# Tuning an antibody Fv against a NigD-like protein

The target is a NigD-like C-terminal beta sandwich domain-containing protein from Sunxiuqinia.

Target sequence: MNKFSLILLLAFIWACTEKQEVPDLKIKTTGVSDYVDLNFSNADSLMNDPVKINTVKVEGDLLIVNLSYGGGCKVHTIDLARVHPWCGTPPLPPPSFEIRHNANNDFCEAWFTETLQFDISRLRESGESPVTFTFSATGYGDEHFQKELSYEFE

Starting Fv: VH: QVQLVQSGAEVVKPGASVKVSCKASGYTDDGYYIHWVRQAPGQGLEWIGSIFSLDGKANYAQKFQGRATLTVDTSISTAYMELSRLRSDDTAVYYCTRRGGGDPISSGVWGKGTTVTVSS VL: DIVMTQTPLSLSVTPGQPASISCKSSQSLYAYRYGYHLSWYLQKPGQSPQSLIYKASNRASGVPDRFSGSGSGTDFTLKISRVEAEDVGVYYCGQSLEKPYTFGSGTKVEIK

The target site combines strand residues, including Lys52, Tyr69, Trp111, Phe112, Glu114 and Tyr140, with loop stretches at Gly72–Val75 and Phe107–Ala110. Numbering runs sequentially along each chain. Every structure and binding outcome here is computed, and none is measured. Each round modifies the template, meaning the best design so far.

## Round 1: light-chain Lys99→Met

Light-chain Lys99, in CDR-L3, forms a salt bridge with target Glu109 and a hydrogen bond to the backbone of target Phe107. In this binder, Lys99→Met is predicted to reduce binding, so lysine stays. Methionine still rests against Glu109 but makes neither polar interaction, suggesting that the charged tip matters.

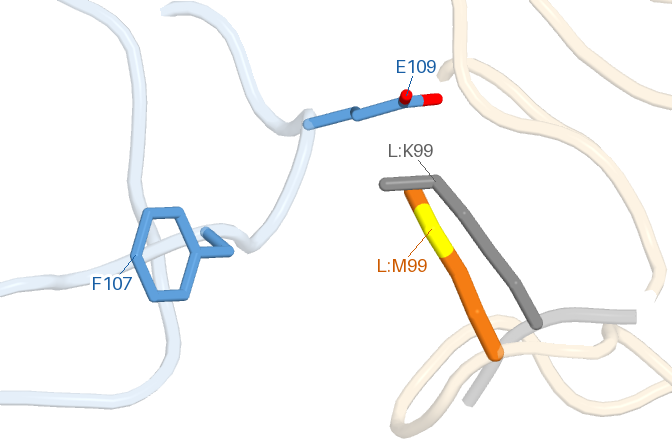
Light-chain Lys99→Met beside target Phe107 and Glu109, with the old side chain gray, the new one orange and target residues blue. Only one of the repeated predictions is pictured each time, with dashes for its possible hydrogen bonds; the text counts only contacts that most of the models share.

## Round 2: light-chain Ala31→Gly

Light-chain Ala31, in CDR-L1, sits against target Cys73. The Ala31→Gly variant gains predicted affinity and becomes the template. Glycine only grazes the target, but neighboring light-chain Tyr32 gains a backbone hydrogen bond with target Gly72 and contact with Cys73 and Lys74. Removing the methyl group probably lets the two loops settle closer.

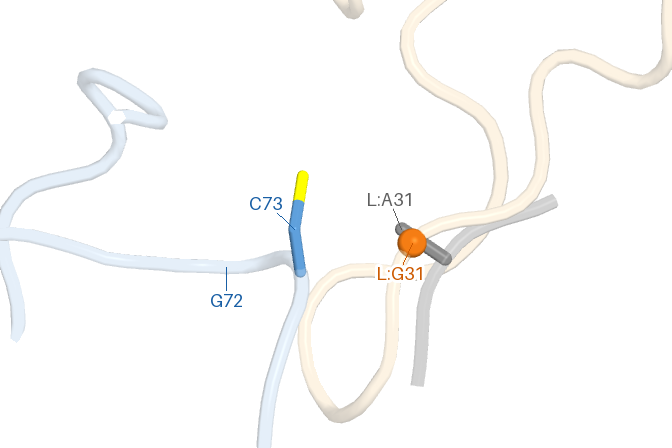
Light-chain Ala31→Gly beside target Gly72 and Cys73.

## Round 3: light-chain His37→Leu

Light-chain His37, in CDR-L1, hydrogen-bonds to the backbone of target Gly72 and touches Cys73 and Cys108. The His37→Leu variant is predicted to bind far less tightly than the template and is dropped. Leucine makes no lasting target contact, probably because it offers neither the flat ring nor its hydrogen-bonding nitrogens.

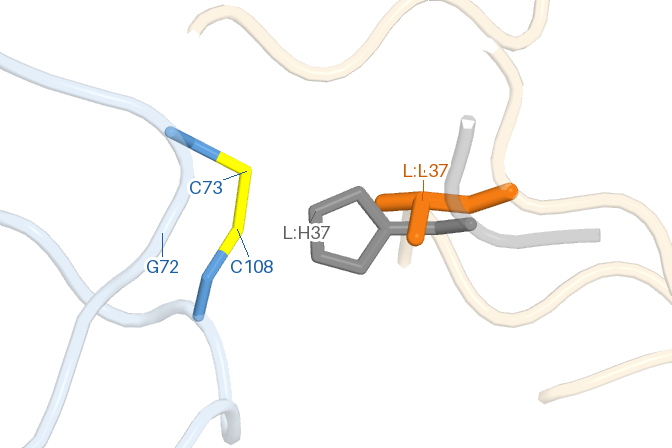
Light-chain His37→Leu near target Gly72, Cys73 and Cys108.

## Round 4: light-chain Tyr32→Phe

Light-chain Tyr32 lies along target Cys73, Lys74 and Val75, its backbone bonded to that of Gly72. When Tyr32→Phe is applied, binding is expected to stay about the same, and the template keeps tyrosine. Phenylalanine preserves these contacts and adds a backbone bond to Cys73, while light-chain Tyr101 loses its hydrogen bond to target Glu109. The hydroxyl at position 32 appears dispensable.

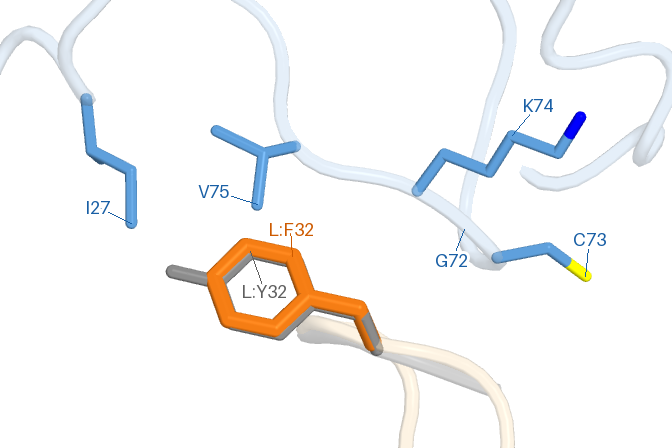
Light-chain Tyr32→Phe along target Gly72–Val75.

## Round 5: heavy-chain Phe52→Met, light-chain Gly31→Tyr and Arg33→Lys

Heavy-chain Phe52, in CDR-H2, contacts target Trp111 and Tyr140. Light-chain Gly31 skims target Gly72 and Cys73, while light-chain Arg33 engages target Tyr69, Phe112 and Glu114. Together, the substitutions sharply reduce predicted binding and are discarded. No reliable bound arrangement emerges, so the contacts cannot show which is responsible.

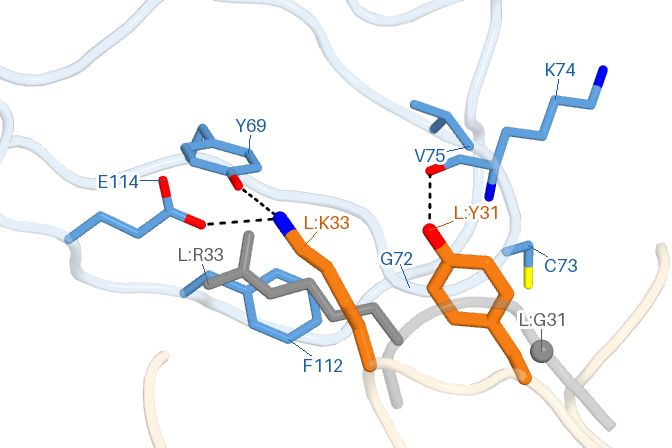
Light-chain Gly31→Tyr and Arg33→Lys with target Tyr69, Gly72–Val75, Phe112 and Glu114.

## Round 6: heavy-chain Asp55→Glu

Heavy-chain Asp55, in CDR-H2, leans on target Tyr140. The Asp55→Glu variant loses predicted affinity, so aspartate remains. Glutamate keeps that contact and adds a hydrogen bond to the backbone of target Gly141, but light-chain Tyr32 loses its backbone bond with target Gly72. The longer side chain may shift the Fv at a cost elsewhere.

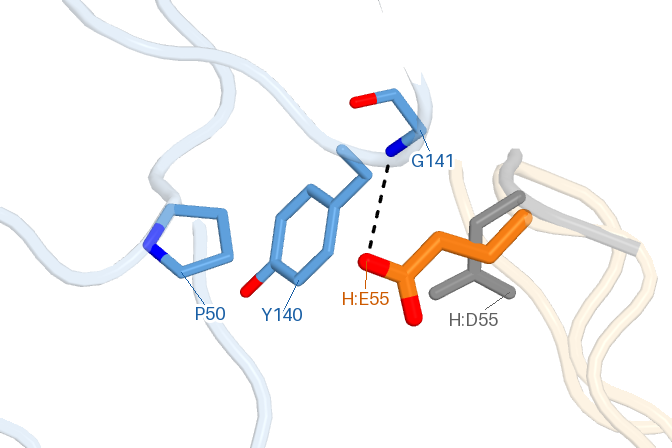
Heavy-chain Asp55→Glu near target Tyr140 and Gly141.

## Round 7: heavy-chain Asp29→Ser and Tyr33→Asn, light-chain Tyr34→Leu

In CDR-H1, heavy-chain Asp29 has no stable target contact, and heavy-chain Tyr33 touches target Glu109. Light-chain Tyr34 covers target Gly72, Ala110 and Phe112. The combined variant is predicted to bind more tightly than the template, and all three substitutions carry forward.

Ser29 brushes target Lys52, and Asn33 still meets Glu109. Leu34 gives up Ala110 but keeps Gly72 and Phe112, taking over the Gly72 backbone bond from light-chain Tyr32. Heavy-chain Arg99 gains a salt bridge to Glu109, while heavy-chain Ser50 loses its hydrogen bond there. Smaller side chains may allow a closer fit, though none can be credited alone.

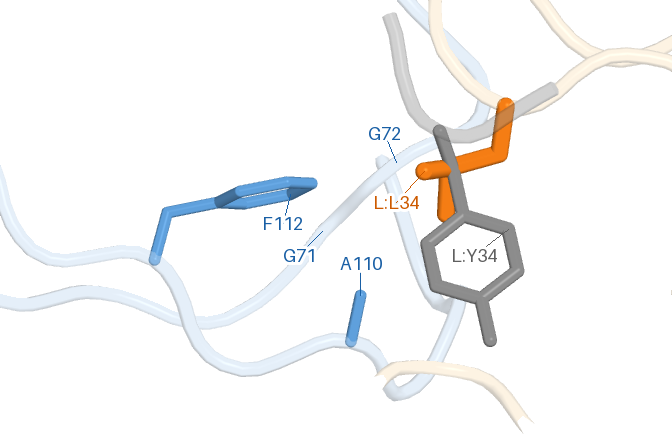
Light-chain Tyr34→Leu among target Gly71, Gly72, Ala110 and Phe112.

## Round 8: heavy-chain Asp55→Trp

Heavy-chain Asp55 still adjoins target Tyr140. With Asp55→Trp, binding is expected to weaken greatly, and the template stands. The variant cannot be placed on the target with confidence. Taken with the glutamate result, this suggests little tolerance for a larger residue here.

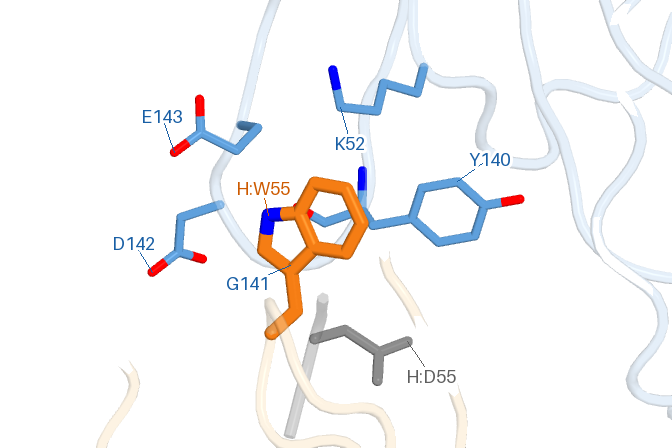
Heavy-chain Asp55→Trp laid onto the template's pose, near target Lys52 and Tyr140–Glu143.

## Round 9: light-chain Gly31→Phe, Tyr32→Phe and Arg33→Lys

Light-chain Gly31 and Tyr32 face the target's Gly72–Val75 loop, and light-chain Arg33 reaches target Tyr69, Phe112 and Glu114. In this binder, the trio strongly reduces predicted binding and is not kept. The modelled complex is too uncertain to interpret. Since Tyr32→Phe alone is roughly neutral on an earlier template, suspicion falls on positions 31 and 33.

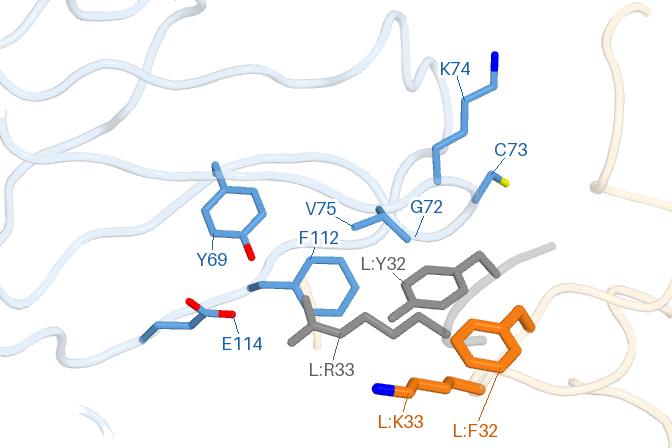
Light-chain Tyr32→Phe and Arg33→Lys with target Tyr69, Gly72–Val75, Phe112 and Glu114.

## Round 10: heavy-chain His35→Asp, light-chain Tyr32→Arg and Tyr101→Arg

Heavy-chain His35 (CDR-H1) and light-chain Tyr101 (CDR-L3) both hydrogen-bond to target Glu109, while light-chain Tyr32 lines target Cys73–Val75. The variant loses a great deal of predicted affinity and is set aside. Asp35 puts negative charge beside Glu109, Arg101 finds no steady partner, and Arg32 only skims the target loop. Charge repulsion and lost contacts could each contribute.

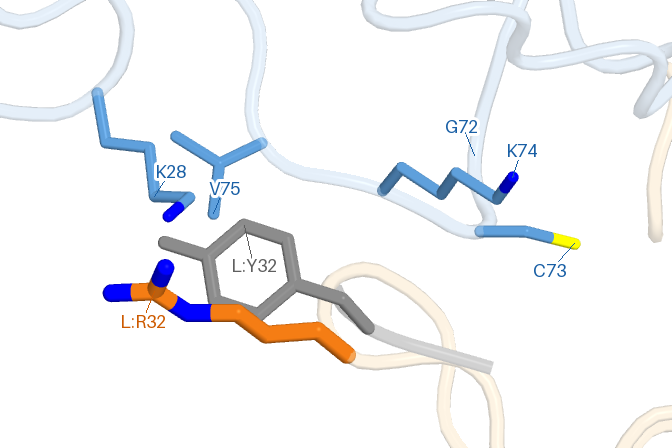
Light-chain Tyr32→Arg near target Lys28 and Gly72–Val75.

## Round 11: light-chain Arg33→Trp

Light-chain Arg33 hydrogen-bonds to target Tyr69, lies against Phe112 and forms a salt bridge with Glu114. The Arg33→Trp variant is predicted to bind less tightly than the template, so arginine stays. Tryptophan touches only target Gly72, and light-chain Tyr32 loses its packing against target Cys73. An aromatic ring apparently cannot replace arginine's reach and charge.

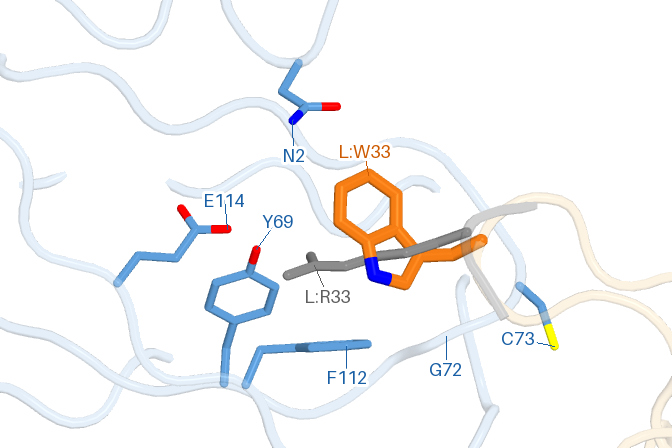
Light-chain Arg33→Trp with target Tyr69, Gly72, Phe112 and Glu114.

## Round 12: heavy-chain His35→Asn

Heavy-chain His35 both presses against target Glu109 and hydrogen-bonds to it. When His35→Asn is applied, binding is expected to strengthen, and this variant becomes the template. Asparagine keeps the hydrogen bond, heavy-chain Ser50 regains its own, and light-chain Lys99 closes against Glu109. The backbone of target Gly72 now bonds to light-chain His37 instead of Leu34. A compact, neutral donor probably leaves more room for the glutamate's other partners.

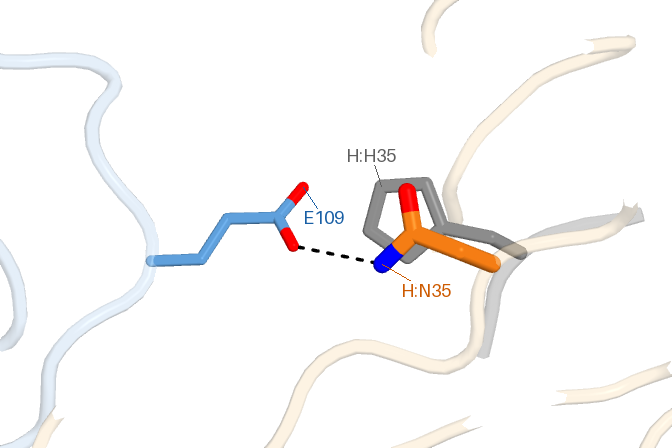
Heavy-chain His35→Asn beside target Glu109.

## Round 13: heavy-chain Asp30→Leu

Heavy-chain Asp30, in CDR-H1, touches target Trp111. In this binder, Asp30→Leu is predicted to reduce binding severely, and aspartate is retained. No dependable complex is available to explain why. Asp30 pairs with target Lys52 in the starting design, so its charge may matter even without that salt bridge in the template.

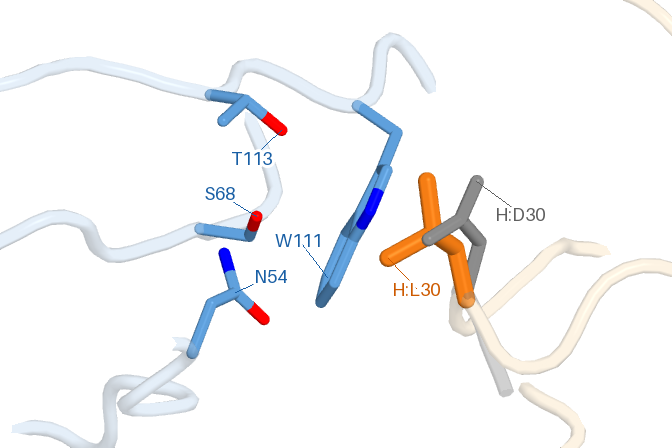
Heavy-chain Asp30→Leu laid onto the template's pose, near target Asn54, Ser68, Trp111 and Thr113.

## Round 14: light-chain Gly31→Arg

Light-chain Gly31 makes only glancing contact with target Gly72 and Cys73. The Gly31→Arg variant suffers a large loss of predicted affinity and is dropped. Its position on the target is unresolved. Since even alanine fares worse than glycine, crowding between the loops is a likely cause.

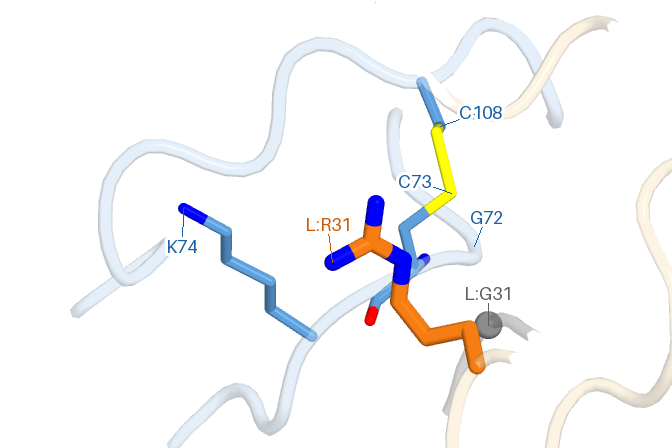
Light-chain Gly31→Arg laid onto the template's pose, near target Gly72–Lys74 and Cys108.

## Round 15: heavy-chain Asn33→Arg

Heavy-chain Asn33 rests against target Glu109. The Asn33→Arg variant is predicted to bind far less tightly than the template, which keeps asparagine. Arginine touches Glu109 without forming a salt bridge, and heavy-chain Asp30 trades target Trp111 for a salt bridge with target Lys52. These contacts do not readily explain so large a loss.

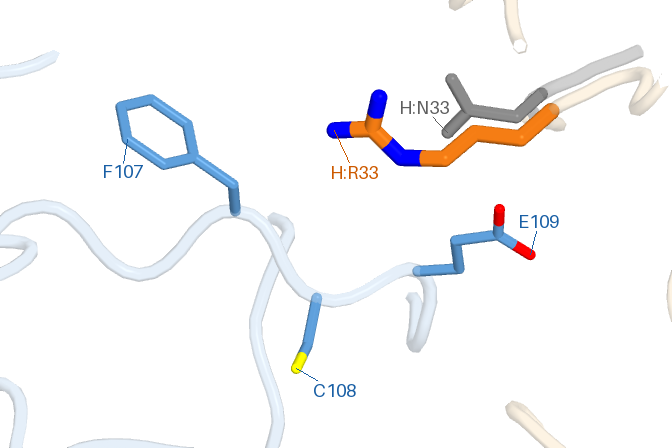
Heavy-chain Asn33→Arg beside target Phe107, Cys108 and Glu109.

## Round 16: heavy-chain Ser29→Glu and Arg99→Tyr, light-chain Gly31→Pro

Heavy-chain Ser29 grazes target Lys52, and heavy-chain Arg99, in CDR-H3, has no persistent target contact in this template. Light-chain Gly31 lightly meets target Gly72 and Cys73. With all three substitutions, binding is expected to weaken drastically, and none is kept. No convincing complex is predicted. Proline may restrict a backbone that needs glycine's freedom, but its effect is not isolated.

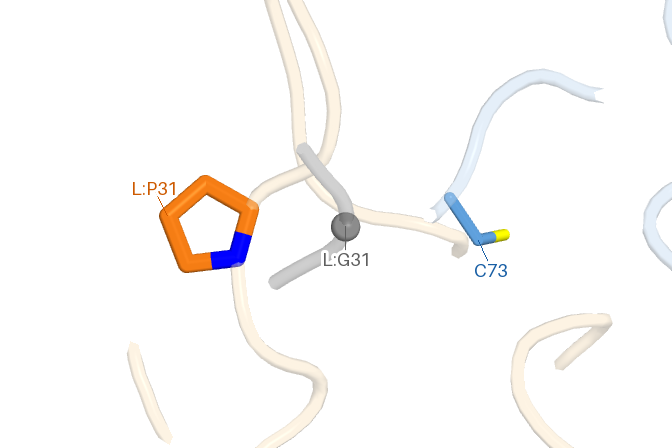
Light-chain Gly31→Pro beside target Cys73.

## The resulting design

The best design comes from round 12. It carries heavy-chain Asp29→Ser, Tyr33→Asn and His35→Asn, with light-chain Ala31→Gly and Tyr34→Leu. It is predicted to bind far better than the starting Fv, and its interface is modelled with confidence.

Final Fv: VH: QVQLVQSGAEVVKPGASVKVSCKASGYTSDGYNINWVRQAPGQGLEWIGSIFSLDGKANYAQKFQGRATLTVDTSISTAYMELSRLRSDDTAVYYCTRRGGGDPISSGVWGKGTTVTVSS VL: DIVMTQTPLSLSVTPGQPASISCKSSQSLYGYRLGYHLSWYLQKPGQSPQSLIYKASNRASGVPDRFSGSGSGTDFTLKISRVEAEDVGVYYCGQSLEKPYTFGSGTKVEIK

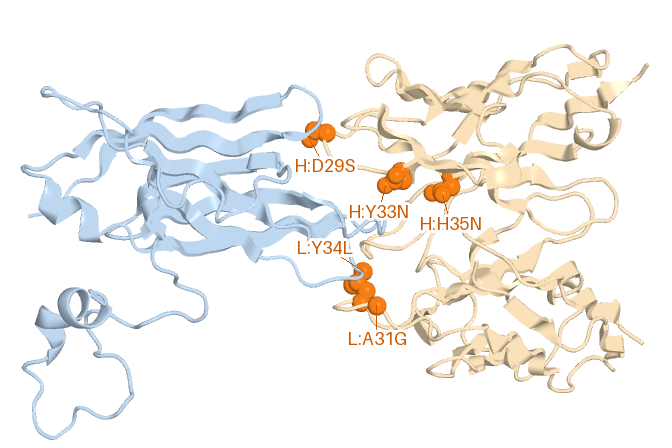
The final complex, with the target pale blue, the binder pale orange and side chains that differ from the start as orange spheres.

## What this target wants

Around target Glu109, the predictions favor neutral hydrogen-bond donors at heavy-chain Asn35 and Ser50 and light-chain Tyr101, plus the positive charge of light-chain Lys99. They disfavor arginine at heavy-chain 33 and probably an acid at heavy-chain 35.

Along the target's Gly72–Val75 loop, they favor a close-fitting light-chain CDR-L1: glycine at 31, an aromatic ring at 32 and a hydrogen-bonding histidine at 37. Light-chain Leu34 fits too, though it is tested only in combination. Light-chain Arg33 supplies the long, positive side chain that reaches target Tyr69 and Glu114.

At target Trp111 and Tyr140, the modelled interface uses hydrophobic heavy-chain Phe52 and Leu54, flanked by heavy-chain Asp30 and Asp55. The predictions argue against replacing Asp30 with leucine or enlarging Asp55. They also argue against adding bulk at light-chain 31, where the smallest residue seems to help its neighbor make contact.